# A nanobody against the helical surface of MntR

The nanobody in this study covered a helical surface of the transcriptional regulator MntR from the PVC group of bacteria. Acidic and basic side chains lay close together there, interspersed with small nonpolar patches.

Target sequence: MGDLSASQEDYLEAILRIQQEKGTVHAKEIADRLQVTRPSVTGALQMLDGEGMVHYAPYDVVTLSQKGIKVAEDVVRRHEALREFFVRILDVPADEATRAACAMEHALSPDILKRLIGFLKQSRKEGA

Starting nanobody: QVQLVESGGGSVQAGGSLRLSCAASGYTFYFNTFAWFRQAPGKGDERVAVIIALSGSTNYADSVKGRFTISQDNAKNTVYLQMNSLKPEDTALYYCASLPIYYNDDDYDNWGQGTQVTVSS

In silico complex, binder last:
């Protein structure tokens, strides 16, 4: 989990989110979403395939493996915890909160995430 | 904010089937874990099925494995519980609950009002 680069985490998160939005994931959609070139996407997908994180078929269809799904879910958890903190606790506008969460999610250690989640849960119970 | 509304309950004879629906509205469906719970008269709550909406991953209580199936319809923001081979012991108030995906425990914080399922011998 902590062994993947921030870039690799971005790819896995993007794949999971595109799958939820459109059902099928193609390399072009990943390139558009991450604002990177198609050759960069191909290289990243080949590496992730070699590490057992994705299945990259000859027809440009990309799917997550079970291992890839777990990593992508973890990245989304970090993103959404940060976004809730910014929006609900700090009253940050939603678009700015999303950008900040994207920028910060890769720096969240498991310990910091656990503390953040604990805080968010307690604040919901207290109505804060 | 999640609002959860159950439907599909009713009476059925043992061996029969029912499908419950839990319509979720007013928020980001995919960033929640959903669960079906049941409460039989004089008993505590039992979590019978769980789905992580983002990935579609599921988990079941041993008491219902092989008989109940939880699923989702992304277009309708709805979670289903297909209940087959129903037994009198399945008689309960069934209700759905949700929890933000970033929570690591099962302390659900949004609950529906429930739908009654009655299974006669």
């Amino acid at each position: 989990m902590g062994d993947l680069s921030a870039s690799q985490e971005d790819y896995l998160e993007a794949i999971l989110r595109i799958q939820q939005e459109k059902g099928t994931v193609h390399a072009k959609e990943i390139a558009d979403r991450l604002q990177v070139t198609r050759p960069s996407v191909t290289g990243a997908l080949q590496m992730l395939d070699g590490e057992g994180m994705v299945h990259y078929a000859p027809y440009d269809v990309v799917t997550l493996s079970q291992k890839g799904i777990k990593v992508a879910e973890d990245v989304v958890r970090r993103h959404e915890a940060l976004r809730e903190f910014f929006v609900r606790i700090l009253d940050v506008p939603a678009d700015e909160a999303t950008r900040a969460a994207c920028a910060m999610e890769h720096a969240l250690s498991p310990d910091i995430l656990k503390r953040l989640i604990g805080f968010l849960k307690q604040s919901r119970k207290e109505g804060a | 904010q999640v609002q959860l509304v159950e439907s599909g309950g009713g009476s059925v004879q043992a061996g029969g089937s029912l499908r419950l629906s839990c319509a979720a509205s007013g928020y980001t469906f995919y960033f929640n874990t959903f669960a079906w719970f049941r409460q039989a008269p004089g008993k505590g709550d039992e979590r019978v099925a769980v789905i992580i909406a983002l990935s579609g991953s599921t988990n079941y209580a041993d008491s219902v494995k092989g008989r109940f199936t939880i699923s989702q319809d992304n277009a309708k923001n709805t979670v289903y519980l297909q209940m087959n081979s129903l037994k009198p012991e399945d008689t309960a108030l069934y209700y759905c609950a949700s929890l933000p995906i970033y929570y690591n425990d099962d302390d659900y914080d949004n609950w529906g009002q429930g739908t009654q399922v009655t299974v006669s011998s």

All structures and effects on binding described here were predicted by computation, not measured in a laboratory. Residues are numbered sequentially along each chain rather than by an antibody convention.

## 1. Ala53Ile/Ser55Trp

Carrying Ala53Ile/Ser55Trp, the nanobody was predicted to bind more weakly than the starting design. In CDR2, Ser55 had rested against target Glu73 and hydrogen-bonded to it, while Ala53 had grazed target Gln20. The candidate could not be placed reliably on MntR. The added bulk may have crowded the loop, though neither substitution could be blamed alone, and both were dropped.

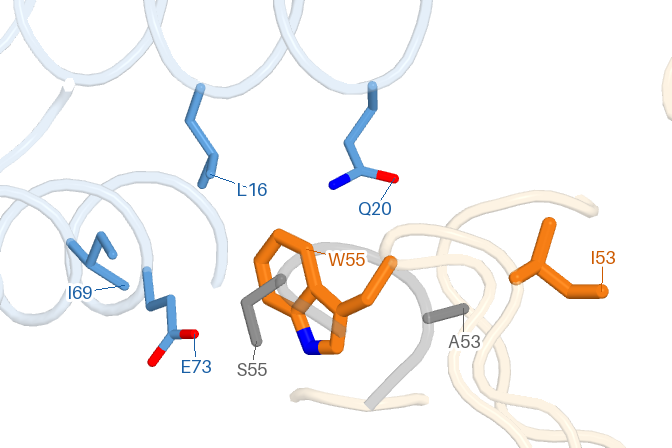
Ser55Trp and Ala53Ile, with old side chains in gray, new ones in orange, and target Leu16, Gln20, Ile69 and Glu73 in blue. Each close-up shows one of several predicted models, with close polar atoms joined by dashes; only those that persist from model to model count as bonds in the text.

## 2. Leu54Val/Ser57Thr/Tyr102Phe

After Leu54Val/Ser57Thr/Tyr102Phe, the nanobody was expected to bind more tightly than the starting design. In CDR2, Val54 retained leucine's packing against target Leu16 and Val76 and its backbone hydrogen bond to Gln20, although it no longer packed against that glutamine. Thr57 hydrogen-bonded to target Glu73, which serine had only brushed.

In CDR3, Phe102 gave up tyrosine's hydrogen bonds to target Glu84 and Arg124. It stayed against Arg77, Glu80, Ala81 and Glu84 and also reached the nonpolar Ile117 and Leu120. Binder Ile101 gained packing against target Val76 and Glu80, while binder Asp107 lost its salt bridge to target Lys125. The wider packing and new hydrogen bond may have outweighed the losses, but the contributions could not be separated. All three substitutions were carried forward.

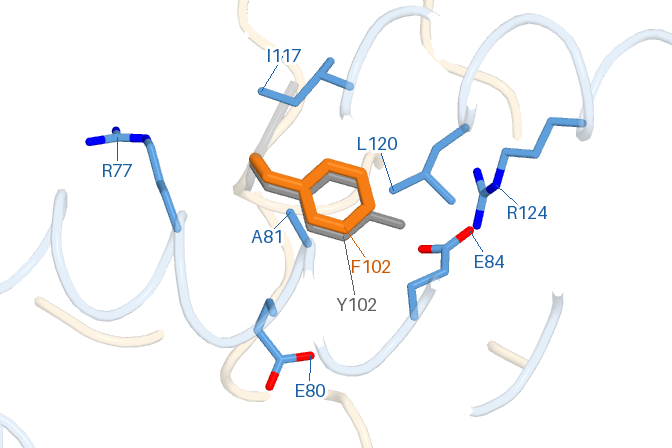
Tyr102Phe among target Arg77, Glu80, Ala81, Glu84, Ile117, Leu120 and Arg124.

## 3. Ser55Thr

The modelled interface after Ser55Thr was far less stable than that of the best design so far. Threonine preserved the hydroxyl group with which serine could bond to target Glu73, yet no dependable binding arrangement emerged. Its branching methyl group may have lacked room or turned the hydroxyl away. Ser55 was retained.

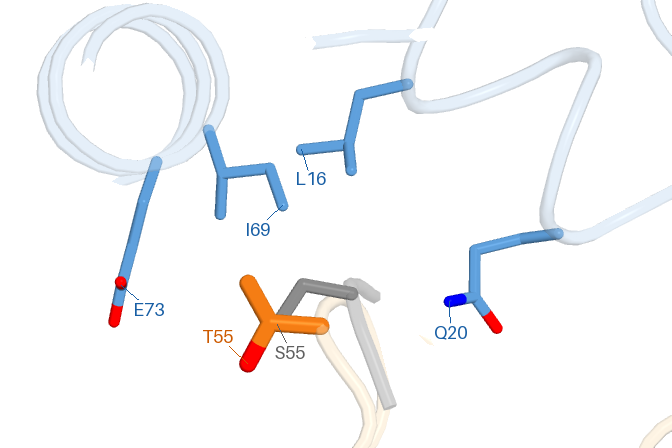
Ser55Thr with target Leu16, Gln20, Ile69 and Glu73.

## 4. Asp107Glu

Relative to the best design so far, Asp107Glu gave a roughly equivalent predicted binder. Aspartate at this CDR3 position had scarcely reached target Lys121, whereas the longer glutamate lay against it and formed salt bridges with Lys121 and Lys125. Ion pairs with flexible lysines often do little more than repay the cost of shedding water and losing mobility, which may have applied here. The substitution was not kept.

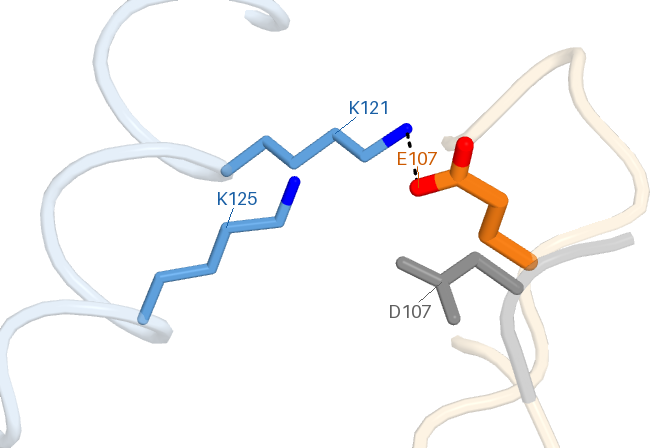
Asp107Glu beside target Lys121 and Lys125.

## 5. Pro100Phe

With Pro100Phe, the nanobody was predicted to be a weaker binder than the best design so far. The new CDR3 ring kept proline's contact with target Arg124 and added Glu84, but the nanobody shifted on the surface. Binder Ile52, Ile101 and Tyr103 gained packing against target Glu73, Ala81 and Arg77, respectively. Meanwhile, binder Val54 and Ile101 lost their packing against target Val76, and Ile101 lost its backbone hydrogen bond to Arg77. Proline may have held the loop in a more suitable shape, and it stayed.

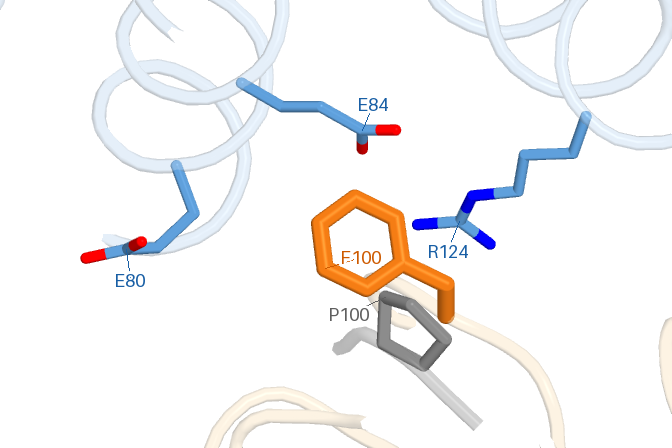
Pro100Phe with target Glu80, Glu84 and Arg124.

## 6. Val54Gln

After Val54Gln, computed binding was looser than for the best design so far. Valine had covered target Leu16 and Val76 and made a backbone hydrogen bond to Gln20; glutamine merely skimmed Glu73. Binder Ser55 and Thr57 also lost their hydrogen bonds to target Glu73. A polar side chain at this nonpolar patch apparently unseated the neighboring part of CDR2. Val54 remained.

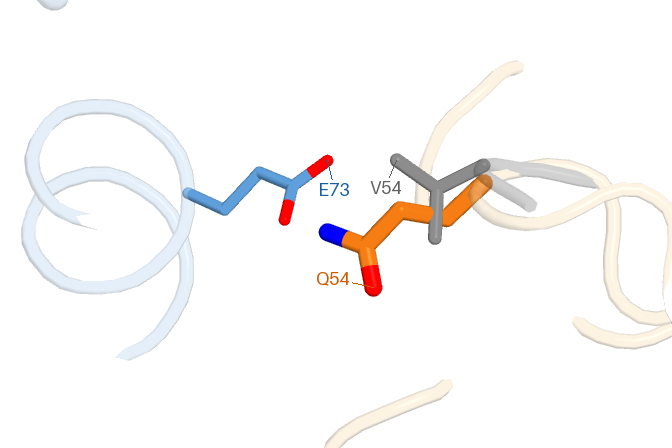
Val54Gln near target Glu73, with the earlier binder superimposed on the new pose.

## 7. Ser55His/Pro100Glu

The interface after Ser55His/Pro100Glu was predicted to be much less stable than that of the best design so far. Binder Ser55 had bonded to target Glu73, and Pro100 had leaned on target Arg124, but the candidate's placement was too uncertain to assign new contacts. Both positions had already resisted single substitutions, so either change could have contributed. Neither was kept.

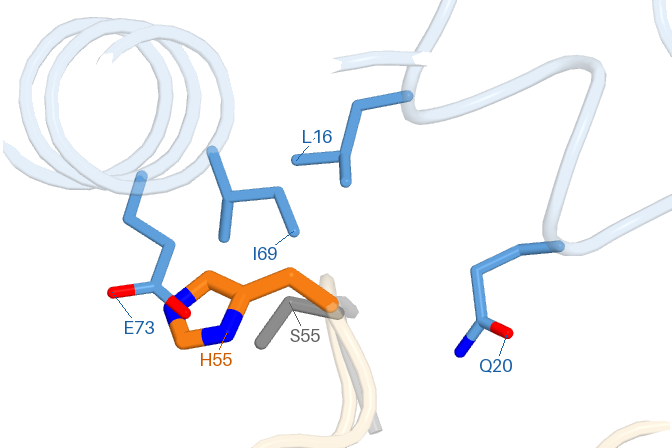
Ser55His, overlaid on the earlier design's pose, with target Leu16, Gln20, Ile69 and Glu73.

## 8. Asp107Gln

Compared with the best design so far, Asp107Gln left predicted binding about the same. Like aspartate, glutamine made only glancing contact with target Lys121, and elsewhere binder Phe102 lost its packing against target Ile117. The result suggested that the negative charge at position 107 contributed little. The substitution was set aside.

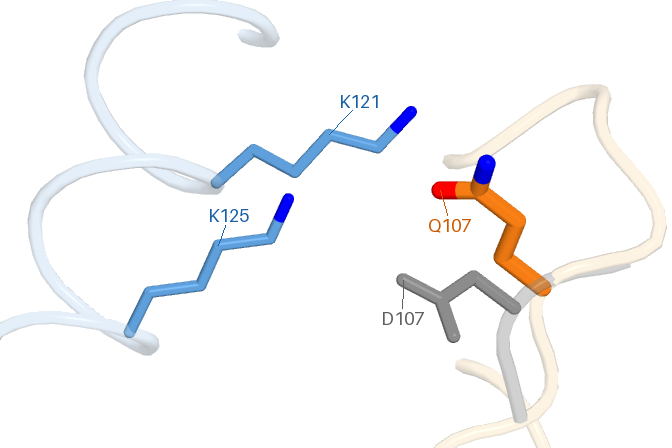
Asp107Gln beside target Lys121 and Lys125.

## 9. Tyr30Ser/Tyr103Phe

Carrying Tyr30Ser/Tyr103Phe, the nanobody was expected to bind more strongly than the best design so far. In CDR1, Tyr30 had no consistent partner by this stage, and serine only grazed target Gln20. In CDR3, Phe103 kept tyrosine's packing against target Ile117, Lys121 and Arg124 and added Leu120. Binder Phe31 lost its packing against target Val76.

A ring without a hydroxyl plausibly suited a patch built from aliphatic residues and the hydrocarbon stems of lysine and arginine. Neither substitution was tested alone, however, and they were carried forward together.

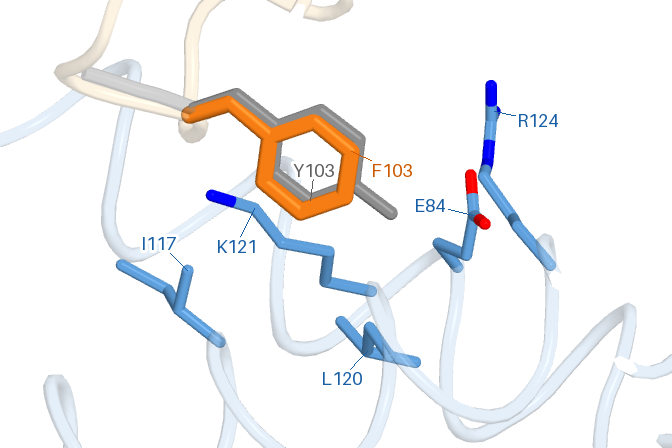
Tyr103Phe among target Glu84, Ile117, Leu120, Lys121 and Arg124.

## 10. Asp107Tyr

After Asp107Tyr, the nanobody was predicted to bind much as the best design so far did. Tyrosine lay against target Lys121 and Lys125, which aspartate had hardly reached. Packing against these lysines thus seemed worth no more than pairing with their charges, and Asp107 stayed.

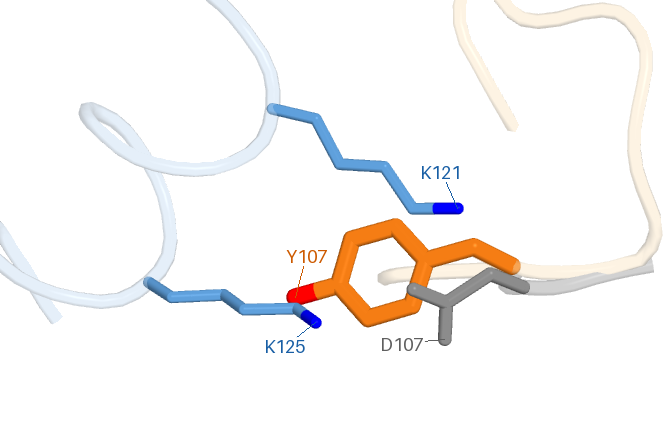
Asp107Tyr beside target Lys121 and Lys125.

## 11. Ala53Asp/Ile101Gln/Asp109Glu

The computed interface after Ala53Asp/Ile101Gln/Asp109Glu was far less stable than that of the best design so far. Ile101 had packed against target Val76, Arg77 and Glu80, with a backbone hydrogen bond to Arg77; glutamine only brushed Glu73 and Arg77. Asp53, like alanine, scarcely met target Gln20. In CDR3, Glu109 preserved the salt bridge to target Arg124 and added packing there.

Binder Phe31 and Asp107 also gained packing, against target Val76 and Lys121 respectively. Losing the isoleucine's contacts was the most visible explanation for the outcome, although the other substitutions could have shared responsibility. All were discarded.

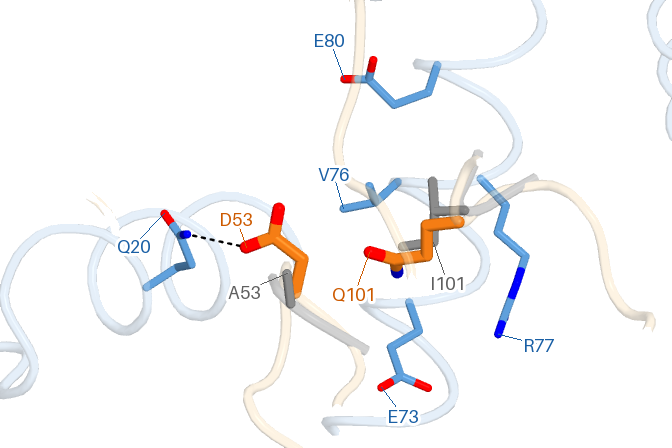
Ile101Gln and Ala53Asp with target Gln20, Glu73, Val76, Arg77 and Glu80.

## 12. Phe102His

Relative to the best design so far, Phe102His made the nanobody a better predicted binder. Histidine remained against target Arg77, Glu80, Ala81 and Glu84 and formed a hydrogen bond to Glu84. It gave up target Ile117 and Leu120, and binder Pro100 no longer rested on target Arg124.

The original tyrosine had also bonded to Glu84, so the advantage may have lain in offering that bond from a smaller ring. His102 was carried forward.

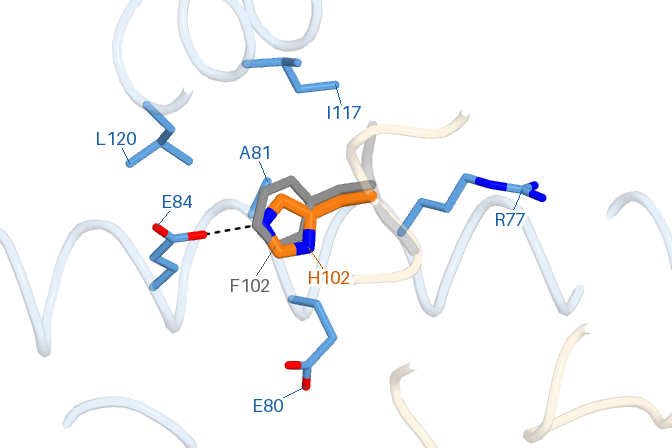
Phe102His among target Arg77, Glu80, Ala81, Glu84, Ile117 and Leu120.

## 13. Ile52Phe

With Ile52Phe, the nanobody was predicted to bind far more weakly than the best design so far. Both side chains at this CDR2 position made only marginal contact with target Glu73 and Arg77, so the contacts did not explain the loss. The ring may have disturbed the nanobody's own loop packing. Ile52 was retained.

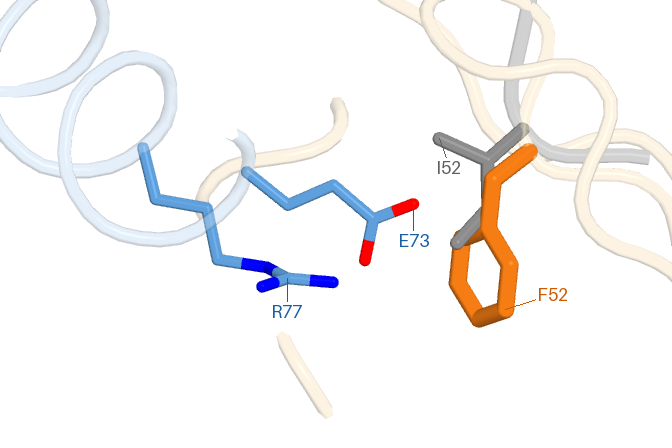
Ile52Phe near target Glu73 and Arg77.

## 14. Ala53His/Thr57Ile/Asp109Glu

After Ala53His/Thr57Ile/Asp109Glu, modelled binding was much looser than for the best design so far. Ile57 packed against target Ile69 but could not replace threonine's hydrogen bond to Glu73. His53 hydrogen-bonded to target Gln20, as the Ala53 backbone had by this stage, while binder Asn74 lost its packing there. Glu109 again kept the salt bridge to target Arg124 and lay against it. The lost bond to Glu73 was a plausible but unisolated cause, and none of the substitutions was kept.

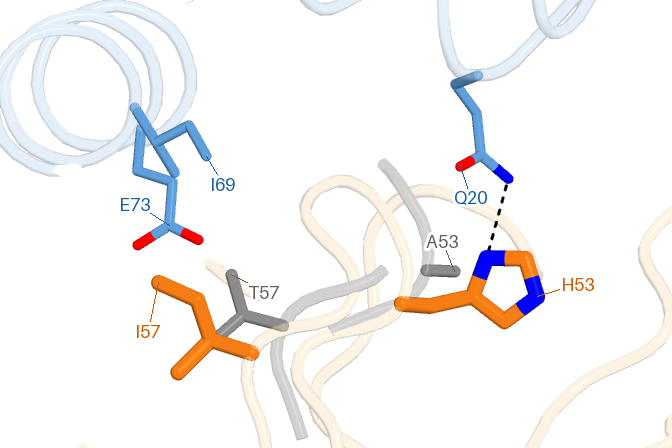
Thr57Ile and Ala53His with target Gln20, Ile69 and Glu73.

## 15. Phe31Arg

The interface after Phe31Arg was predicted to be more stable than that of the best design so far. In that design, Phe31 of CDR1 had lain against target Arg17, Val76 and Glu80. Arginine instead packed against Glu80 and Arg83 and formed a salt bridge with Glu80. This pairing apparently outweighed the nearby positive charge of Arg83 and the lost packing, including that of binder Asn74 against target Gln20. Arg31 was kept.

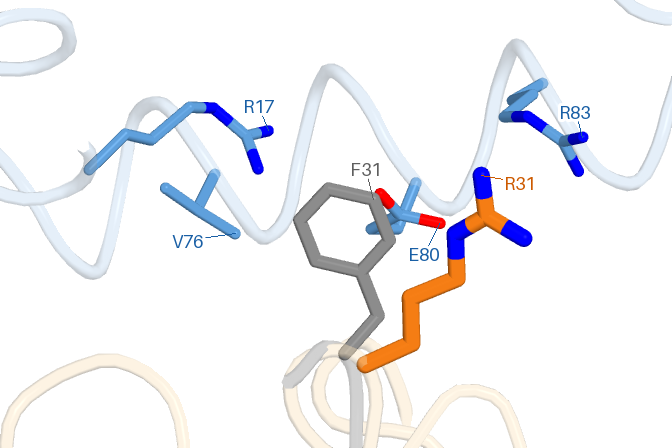
Phe31Arg with target Arg17, Val76, Glu80 and Arg83.

## The resulting design

The best design overall combined Tyr30Ser/Phe31Arg/Leu54Val/Ser57Thr/Tyr102His/Tyr103Phe. It was predicted to bind far better than the starting nanobody, and its interface was modelled with confidence.

Final nanobody: QVQLVESGGGSVQAGGSLRLSCAASGYTFSRNTFAWFRQAPGKGDERVAVIIAVSGTTNYADSVKGRFTISQDNAKNTVYLQMNSLKPEDTALYYCASLPIHFNDDDYDNWGQGTQVTVSS

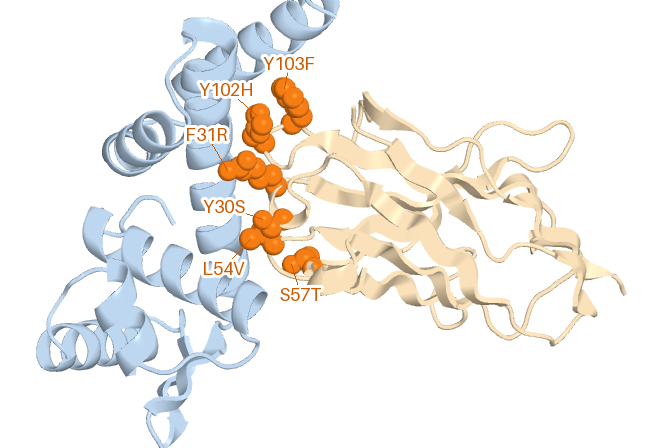
The whole final complex, with MntR in pale blue, the nanobody in pale orange, and side chains that differ from the start as orange spheres.

## What MntR asked of a binder

In CDR2, the predictions favored a compact nonpolar residue, Val54, against target Leu16, with the small hydroxyl-bearing Ser55 and Thr57 bonded to target Glu73. In CDR1, they favored a positive Arg31 paired with target Glu80.

In CDR3, they favored an aliphatic Ile101 across target Val76, Arg77 and Glu80, followed by a small polar ring, His102, bonded to target Glu84. The nonpolar ring of Phe103 covered target Ile117, Leu120, Lys121 and Arg124. The acidic Asp109 paired with Arg124, although its contribution was never isolated.

The predictions disfavored glutamine at binder position 54, phenylalanine at 52 or 100, and every candidate that enlarged Ser55, even by a methyl group. Candidates that enlarged Ala53, made position 101 polar or removed the hydroxyl at 57 also fared poorly, though always alongside other changes. Extra contacts from position 107 to the target's lysines brought no clear predicted gain, a sign that the value of a contact depended on where it was made.